The target is the four-carbon acid sugar kinase N-terminal domain-containing protein from Comamonadaceae.

Target sequence: MSFSDRRWRILADDLTGALDTAAAFCGRGDVPVYLAPPSVFGVGPVEAVATGTRDLALGGMAAMLQACLPWFTGPGHRAFKKVDSLLRGNSLAEVAWLLRHGGFDGVVFAPAFPAQGRFTRNGHHWVGQPHAPGVPTDAIRLPDAFASLGLAVHLCQPPDGLPSGGVLMPDVTSDADLARLASLASAIDADRWLWCGSAGLAWALARQAEHAPLAGGGSSPGLTHLVTASRHPVLRGQLQRLEATGVRCEDLASPHPLPAEAAEAALREHTRRLVATLPRPDNLVVVGGDTLLALCRAAGVQGLQAGPGPRGGWGAARLQGGVWHGVTCYSRSGAFGAPDDLSALLATLTVTSTEKEHTA

Starting minibinder sequence: GESDAERIARLSAERRRFLLENFQGYDPADDEEGDGANDGTLNDLLEELAASLSDDDAVLLRQHRRAVRFKRQAKAFNKLE

Folding the sequences together gives this model.
Amino acid sequence: MSFSDRRWRILADDLTGALDTAAAFCGRGDVPVYLAPPSVFGVGPVEAVATGTRDLALGGMAAMLQACLPWFTGPGHRAFKKVDSLLRGNSLAEVAWLLRHGGFDGVVFAPAFPAQGRFTRNGHHWVGQPHAPGVPTDAIRLPDAFASLGLAVHLCQPPDGLPSGGVLMPDVTSDADLARLASLASAIDADRWLWCGSAGLAWALARQAEHAPLAGGGSSPGLTHLVTASRHPVLRGQLQRLEATGVRCEDLASPHPLPAEAAEAALREHTRRLVATLPRPDNLVVVGGDTLLALCRAAGVQGLQAGPGPRGGWGAARLQGGVWHGVTCYSRSGAFGAPDDLSALLATLTVTSTEKEHTA
Amino acid sequence: GESDAERIARLSAERRRFLLENFQGYDPADDEEGDGANDGTLNDLLEELAASLSDDDAVLLRQHRRAVRFKRQAKAFNKLE
């Protein structure tokens, strides 16, 4: 079976990461993104699970990953674990757990995403520029962090391919470095290796496996809801620009910061109310992965069909199941985007009252 | 003169004070897990705090909090396994 015929199974610790990674692999059709471990395997060439494990206690993390293993591993599958580009939460523990329990010979670990200013150099993960002193994400070197989890790290690729085992984590400071690393997936029996990293690594693998889309996604005007609960300053600036346009935001952010359990309960209640009171939209724009997940739960959505997104880093998917089945959703982190990116997307999605008057 | 340890102590106290003032329900006794483990709202507040610090101080504080969280996580992981 050729490398292009391999099935890809993607684990991501949150929904936004799952959508970002699925977008890289959607060139042969939409990618199902599941919100829970699949009980029945899909038959598509690429599938993803958003595990929600980033901030769970380790017992909960392990239970969720265990439930995913029958789907995640298997003959003819290639396994990709998406990690947060800043290695937050359970990122390293999930890798260690999967390597120990998934039957893999080793893991290729490339959290770098040079296009987004994330690099790996000399055993550190860095935020900055490839040619200037950066800021390491952690004071501890990643080989030492992995050693405390029981894993040995190789910083240099052997000349003849993959090492005998452990974590392979070479320097990655450019997209060319990612492409070179991804080429190992086609030149060696890498079916027994876990591929782990950023959406940048996912794009590099998808291009070499011929799963990457050739063009970005489009958008269509229709009834559009904009929903967020993020307090992030980048998003707040984007919302201020929207006030001049008259586009309404369903702003679910509490007036005051809340502890995690209270914030989750408030978000759950607010999203239930929105789904019960708003008409079913054509388009749903959601800023924040936690908000999207809460809306999906409130609407009874069981999964998403991810496709190529429009420009500006928006993940695009069609909702599957529940009262908003078939709705097109666009999502992104609240920490991301230029000041006008949100208004630009909404301009492609909304119907103006002037257009309605002329068609009557 | 300020050592790295003295800077970490000062910045940790500043973080604690900021959270006590701005995060209703914050419990300093539960704050041993470090940044990014427990709360999206907490993370938004901590980005606001970071914006009020010098770049070097914000980096040092973030690295320290991440190290605290990781040490606890590695111990718990090894007990799980």

All structures and effects described here are computational predictions, not experimental measurements.

## Design 1: D31E and L42K

According to the prediction, the D31E/L42K design binds no differently from the starting binder, which remains the reference. In binder helix 3, Lys42 gains packing against target Ala260 and a salt bridge to Glu264, while binder position 31 stays out of contact. Binder Glu48 also pairs with target Arg231, but binder Asp39 nears the like-charged target Asp14, which may offset these gains.

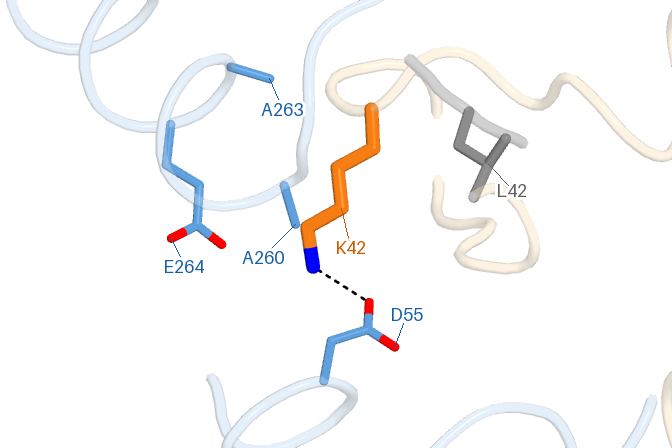
L42K near target Asp55, Ala260, Ala263 and Glu264, with the old binder overlaid on the new pose (old side chain gray, new orange, target blue). The close-ups each come from a single predicted structure, whose polar contacts are dashed; some don't hold up in repeat predictions, and the text doesn't count them.

## Design 2: Q24V and A37R

With Q24V and A37R, the complex is predicted to form less readily than with the reference. Binder Ala37 only grazes target Asp55, whereas Arg37 forms salt bridges to Asp55 and Asp290. However, the pose shifts, binder position 24 loses its marginal contacts, and binder Phe23 leaves target Pro257, Leu258 and Pro259. The lost hydrophobic packing may outweigh the new charge pairs.

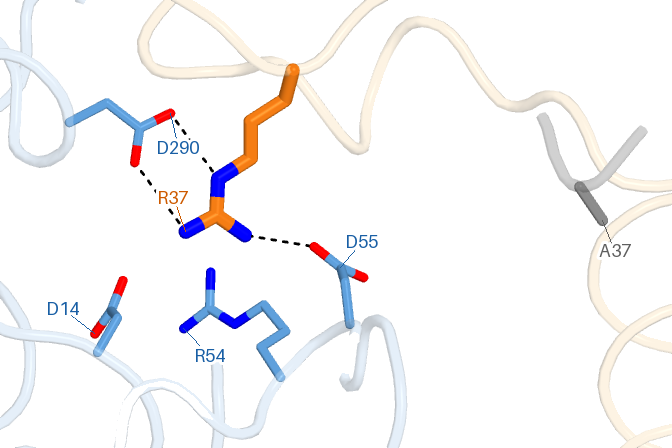
A37R near target Asp14, Arg54, Asp55 and Asp290, with the old binder overlaid on the new pose.

## Design 3: T41Q and R65M

Judged against the reference, the T41Q/R65M design has a firmer predicted hold on the target. Binder Thr41 rests against target Pro257, while the longer Gln41 lies against Ala260. Along the same helix, binder Asn38 gains a hydrogen bond to the Ala260 backbone, Glu47 packs against target His232, and Glu48 pairs with target Arg231, although some helix 4 contacts lapse.

Binder position 65 has no lasting contact before or after. Better seating of helix 3 is a plausible cause, but neither edit is isolated. Both carry forward in the new reference.

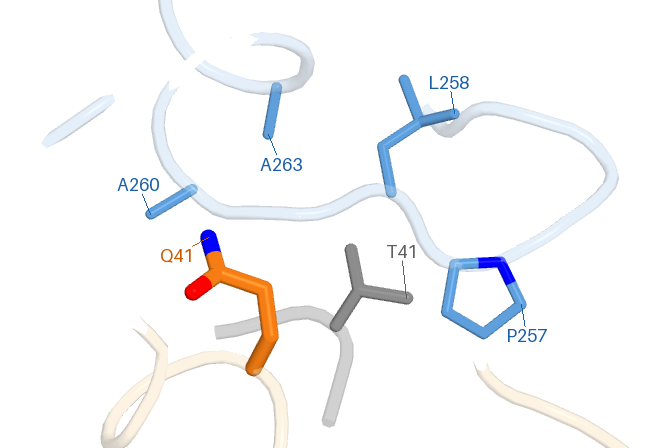
T41Q beside target Pro257, Leu258, Ala260 and Ala263.

## Design 4: Q41V and E48Q

Given Q41V and E48Q, the design is expected to roughly equal the reference in binding. The shorter binder Val41 gives up target Ala260, and neutral Gln48 cannot keep the salt bridge to target Arg231. Binder Arg66 regains a salt bridge to target Asp138, possibly compensating. Neither edit is kept.

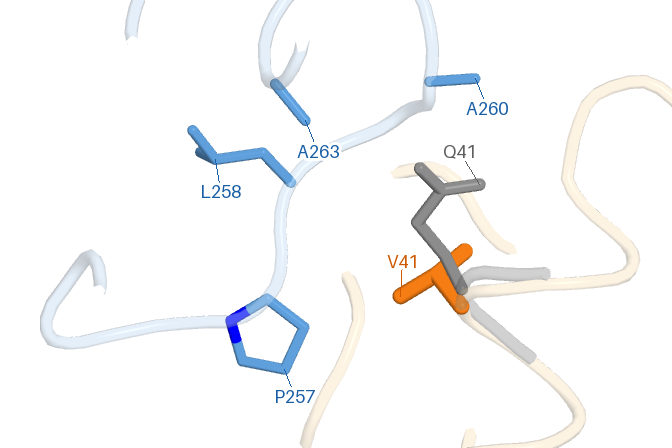
Q41V beside target Pro257, Leu258, Ala260 and Ala263.

## Design 5: G40Y and L45I

The G40Y/L45I design is predicted to be a worse binder than the reference. Despite its large ring, binder Tyr40 only brushes target Asp55 and Asp290, little more than glycine does. Binder Ile45 retains leucine's packing against target Pro257. The contacts do not explain the decline.

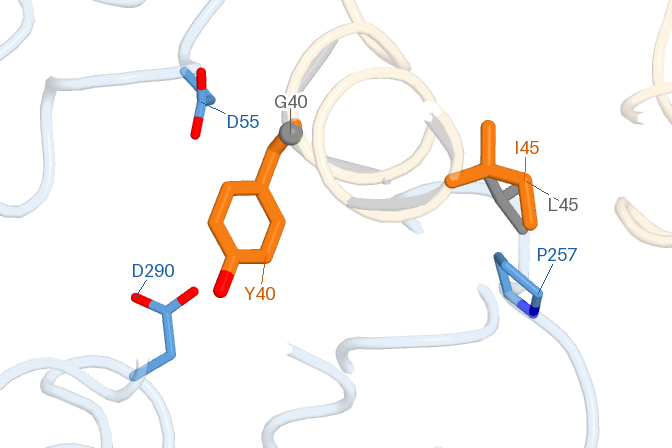
L45I and G40Y with target Asp55, Pro257 and Asp290.

## Design 6: Q63V and F77V

In the prediction, the Q63V/F77V design binds far worse than the reference. In binder helix 4, Val63 touches target Ala139 but cannot replace glutamine's hydrogen bond to the Pro136 backbone. Binder Phe77 spans target Ala96, Trp97, Arg100 and Leu149, whereas Val77 packs against only Ala93 and Leu149. Both the missing polar group and the smaller hydrophobic surface may contribute.

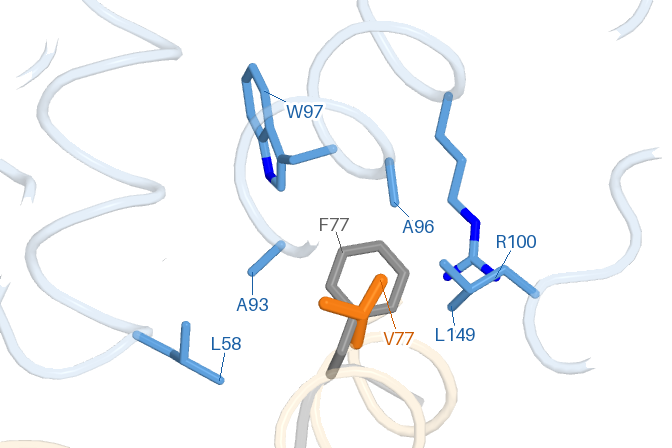
F77V among target Leu58, Ala93, Ala96, Trp97, Arg100 and Leu149.

## Design 7: F23M and E81R

With F23M and E81R, the modelled complex forms far less readily than that of the reference. Flexible binder Met23 loses the ring's packing across target Pro257 to Pro259, and helix 3 loses contacts in the same region. At the binder's C-terminus, charge reversal removes the salt bridge to target Arg100. Either loss could account for much of the drop.

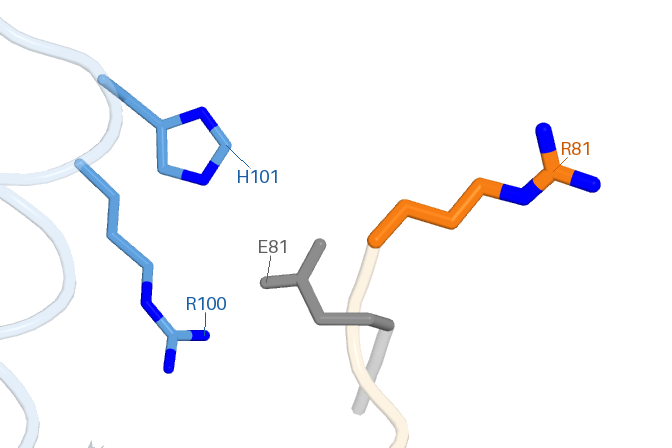
E81R beside target Arg100 and His101.

## Design 8: D35L and E47D

The D35L/E47D design has a looser predicted hold than the reference. Binder Leu35 loses aspartate's faint contact with target Ala57. Binder Asp47 keeps its charge but only skims target His232, against which the longer glutamate packs. Reduced reach may matter, although these small changes leave the cause uncertain.

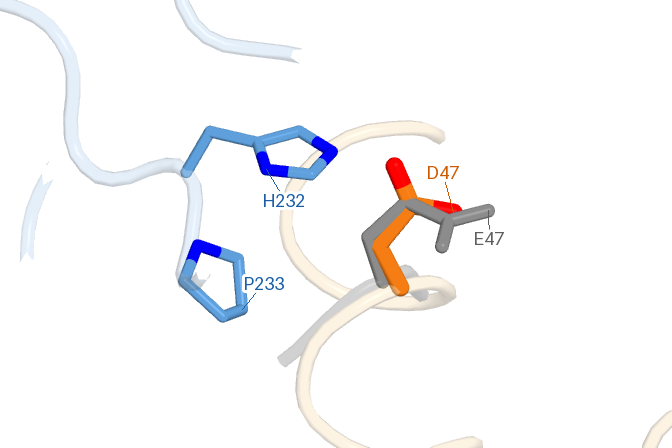
E47D beside target His232 and Pro233.

## Design 9: A37L and N38F

Given A37L and N38F, the design is expected to fall short of the reference in binding. Neither new hydrophobic side chain engages the target. Binder Phe38 lacks the amide that bonds to the target Ala260 backbone, and binder Gln41 also leaves Ala260. New contacts from binder Asp39 and Asp44 apparently do not compensate.

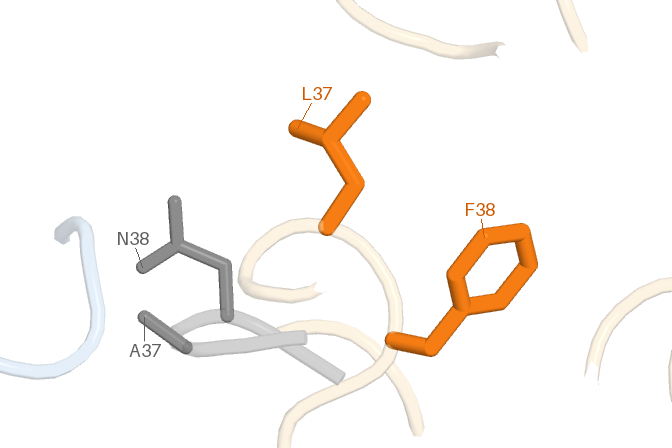
N38F and A37L, with the old binder overlaid on the new pose and no target residue near enough to draw.

## Design 10: N43D and H64Y

The N43D/H64Y design is predicted to be about as good a binder as the reference. Binder Asp43 loses only asparagine's glancing contact with target Arg88, and binder position 64 engages the target in neither form. Both sites appear peripheral, and the reference is unchanged.

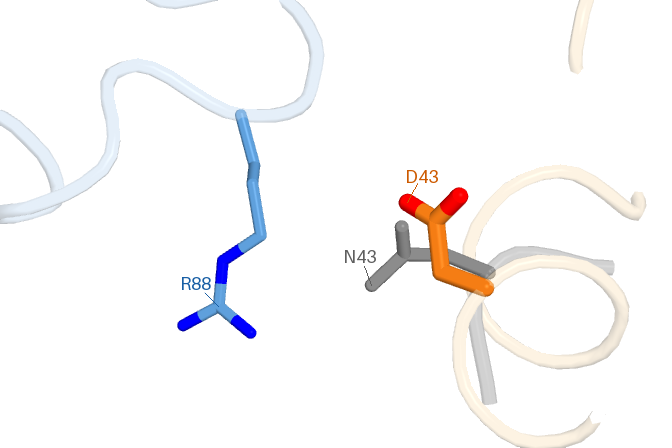
N43D near target Arg88.

## Design 11: N38I and E47I

By the prediction, the N38I/E47I design binds less well than the reference. Nonpolar binder Ile38 loses the hydrogen bond to target Ala260, a possible cause shared with Phe38. Binder Ile47 trades target His232 for Pro233, and neighbouring Glu48 loses its salt bridge to target Arg231.

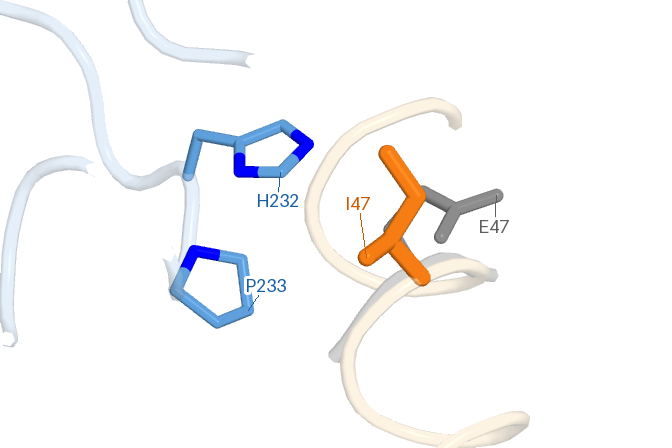
E47I beside target His232 and Pro233.

## Design 12: N38Q and E48G

With N38Q and E48G, the complex is computed to form less readily than with the reference. Binder Gln38 retains an amide yet misses target Ala260, suggesting that length matters as well as chemistry. Binder Gly48 loses target Arg231, but design 4 tolerates losing that salt bridge. The change at position 38 and glycine's poor helix propensity are therefore likelier explanations.

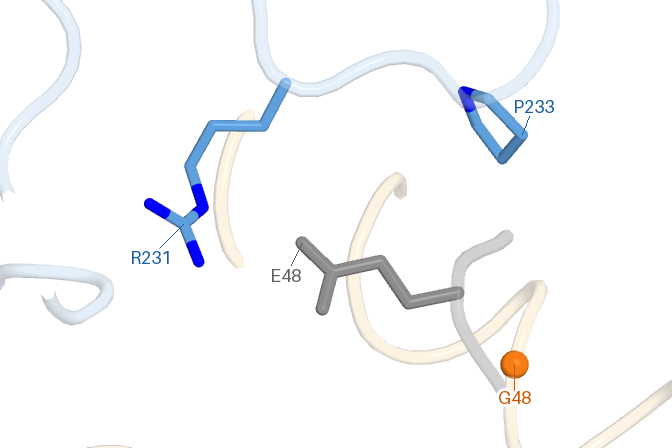
E48G near target Arg231 and Pro233.

## Design 13: E47N and A67I

Relative to the reference, the E47N/A67I design has a looser modelled hold. Binder Asn47 no longer reaches target His232, and binder Ile67, though larger, loses alanine's packing against target Ile140. Adjacent Arg66 also stops packing against target Thr137, suggesting that a branched side chain fits poorly beside this target loop.

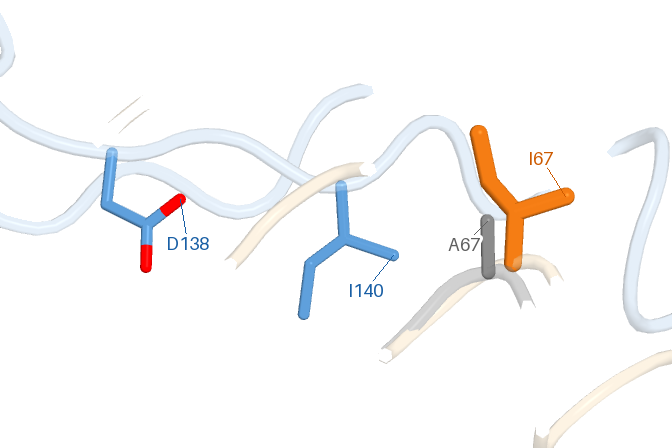
A67I near target Asp138 and Ile140.

## Design 14: Q73F and A74Y

Given Q73F and A74Y, binding is expected to fall far short of the reference. Binder Gln73 hydrogen-bonds to target Asn90 and the Gly89 backbone, whereas Phe73 merely grazes target Leu58. Binder Tyr74 packs against target Ser148 and Leu149 more fully than alanine does. The lost polar contacts plausibly outweigh that packing, though the edits are not tested separately.

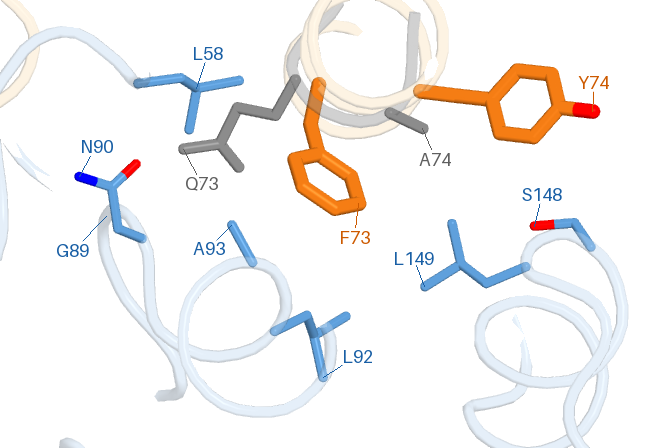
Q73F and A74Y with target residues including Leu58, Gly89, Asn90, Ser148 and Leu149.

## Design 15: R15Y and D31E

The R15Y/D31E design is predicted to be a better binder than the reference. Neither position, in binder helices 1 and 2 respectively, has a lasting target contact before or after, so the effect is presumably indirect. Elsewhere, binder Asp35 settles against target Ala57, and binder Arg66 bonds to the target Leu87 backbone. Binder Gln73 gains packing against target Leu58 while losing its bond to Gly89.

D31E also appears in the neutral design 1, but with a different partner and background, so R15Y cannot take sole credit. Both edits carry forward.

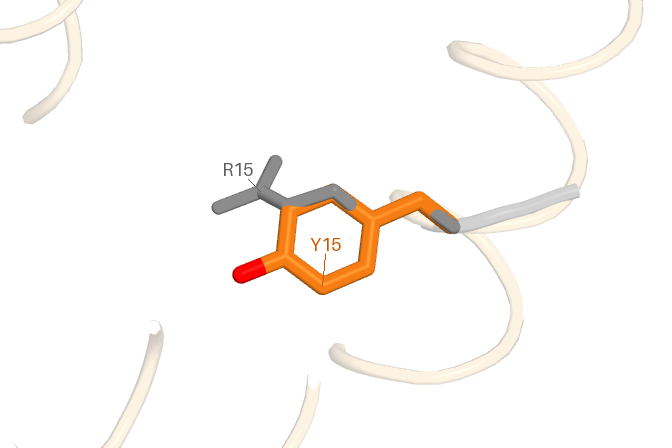
R15Y, with no target residue near enough to draw.

## Final design

Design 15 is the best overall. It carries R15Y, D31E, T41Q and R65M, has a confidently modelled interface, and is predicted to bind far better than the starting binder.

Final sequence: GESDAERIARLSAEYRRFLLENFQGYDPADEEEGDGANDGQLNDLLEELAASLSDDDAVLLRQHMRAVRFKRQAKAFNKLE

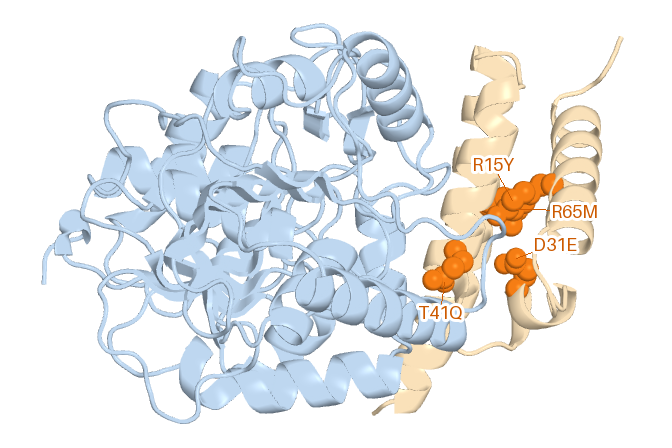
The final complex, with the target pale blue, the binder pale orange and side chains that differ from the start as orange spheres.

## What the predictions favor

Because the edits come in pairs, preferences at single positions are inferences. Binder helix 4 carries much of the modelled interface. The predictions favor a large aromatic at position 77, against target Ala96, Trp97 and Leu149, and a small residue at 67, beside target Ile140. They also favor hydrogen-bonding side chains facing the target's loops, with binder Gln63 at target Pro136 and binder Gln73 at target Asn90. Binder Arg66 and Phe70 add polar and hydrophobic contacts respectively, though neither is varied.

Beyond that helix, the favored binder has an aromatic Phe23 over target Pro257 to Pro259, the short amide of Asn38 at the target Ala260 backbone, and an acidic Glu81 near target Arg100 and His101. Binder Gln41 and Glu48 contact the target but tolerate joint replacement by valine and glutamine. Every design that replaces binder Glu47 fares worse, although its packing against target His232 appears dispensable.

The predictions disfavor replacing hydrogen-bonding amides with hydrophobic side chains, removing interface aromatics, reversing the charge at position 81, and gaining salt bridges at the expense of established packing.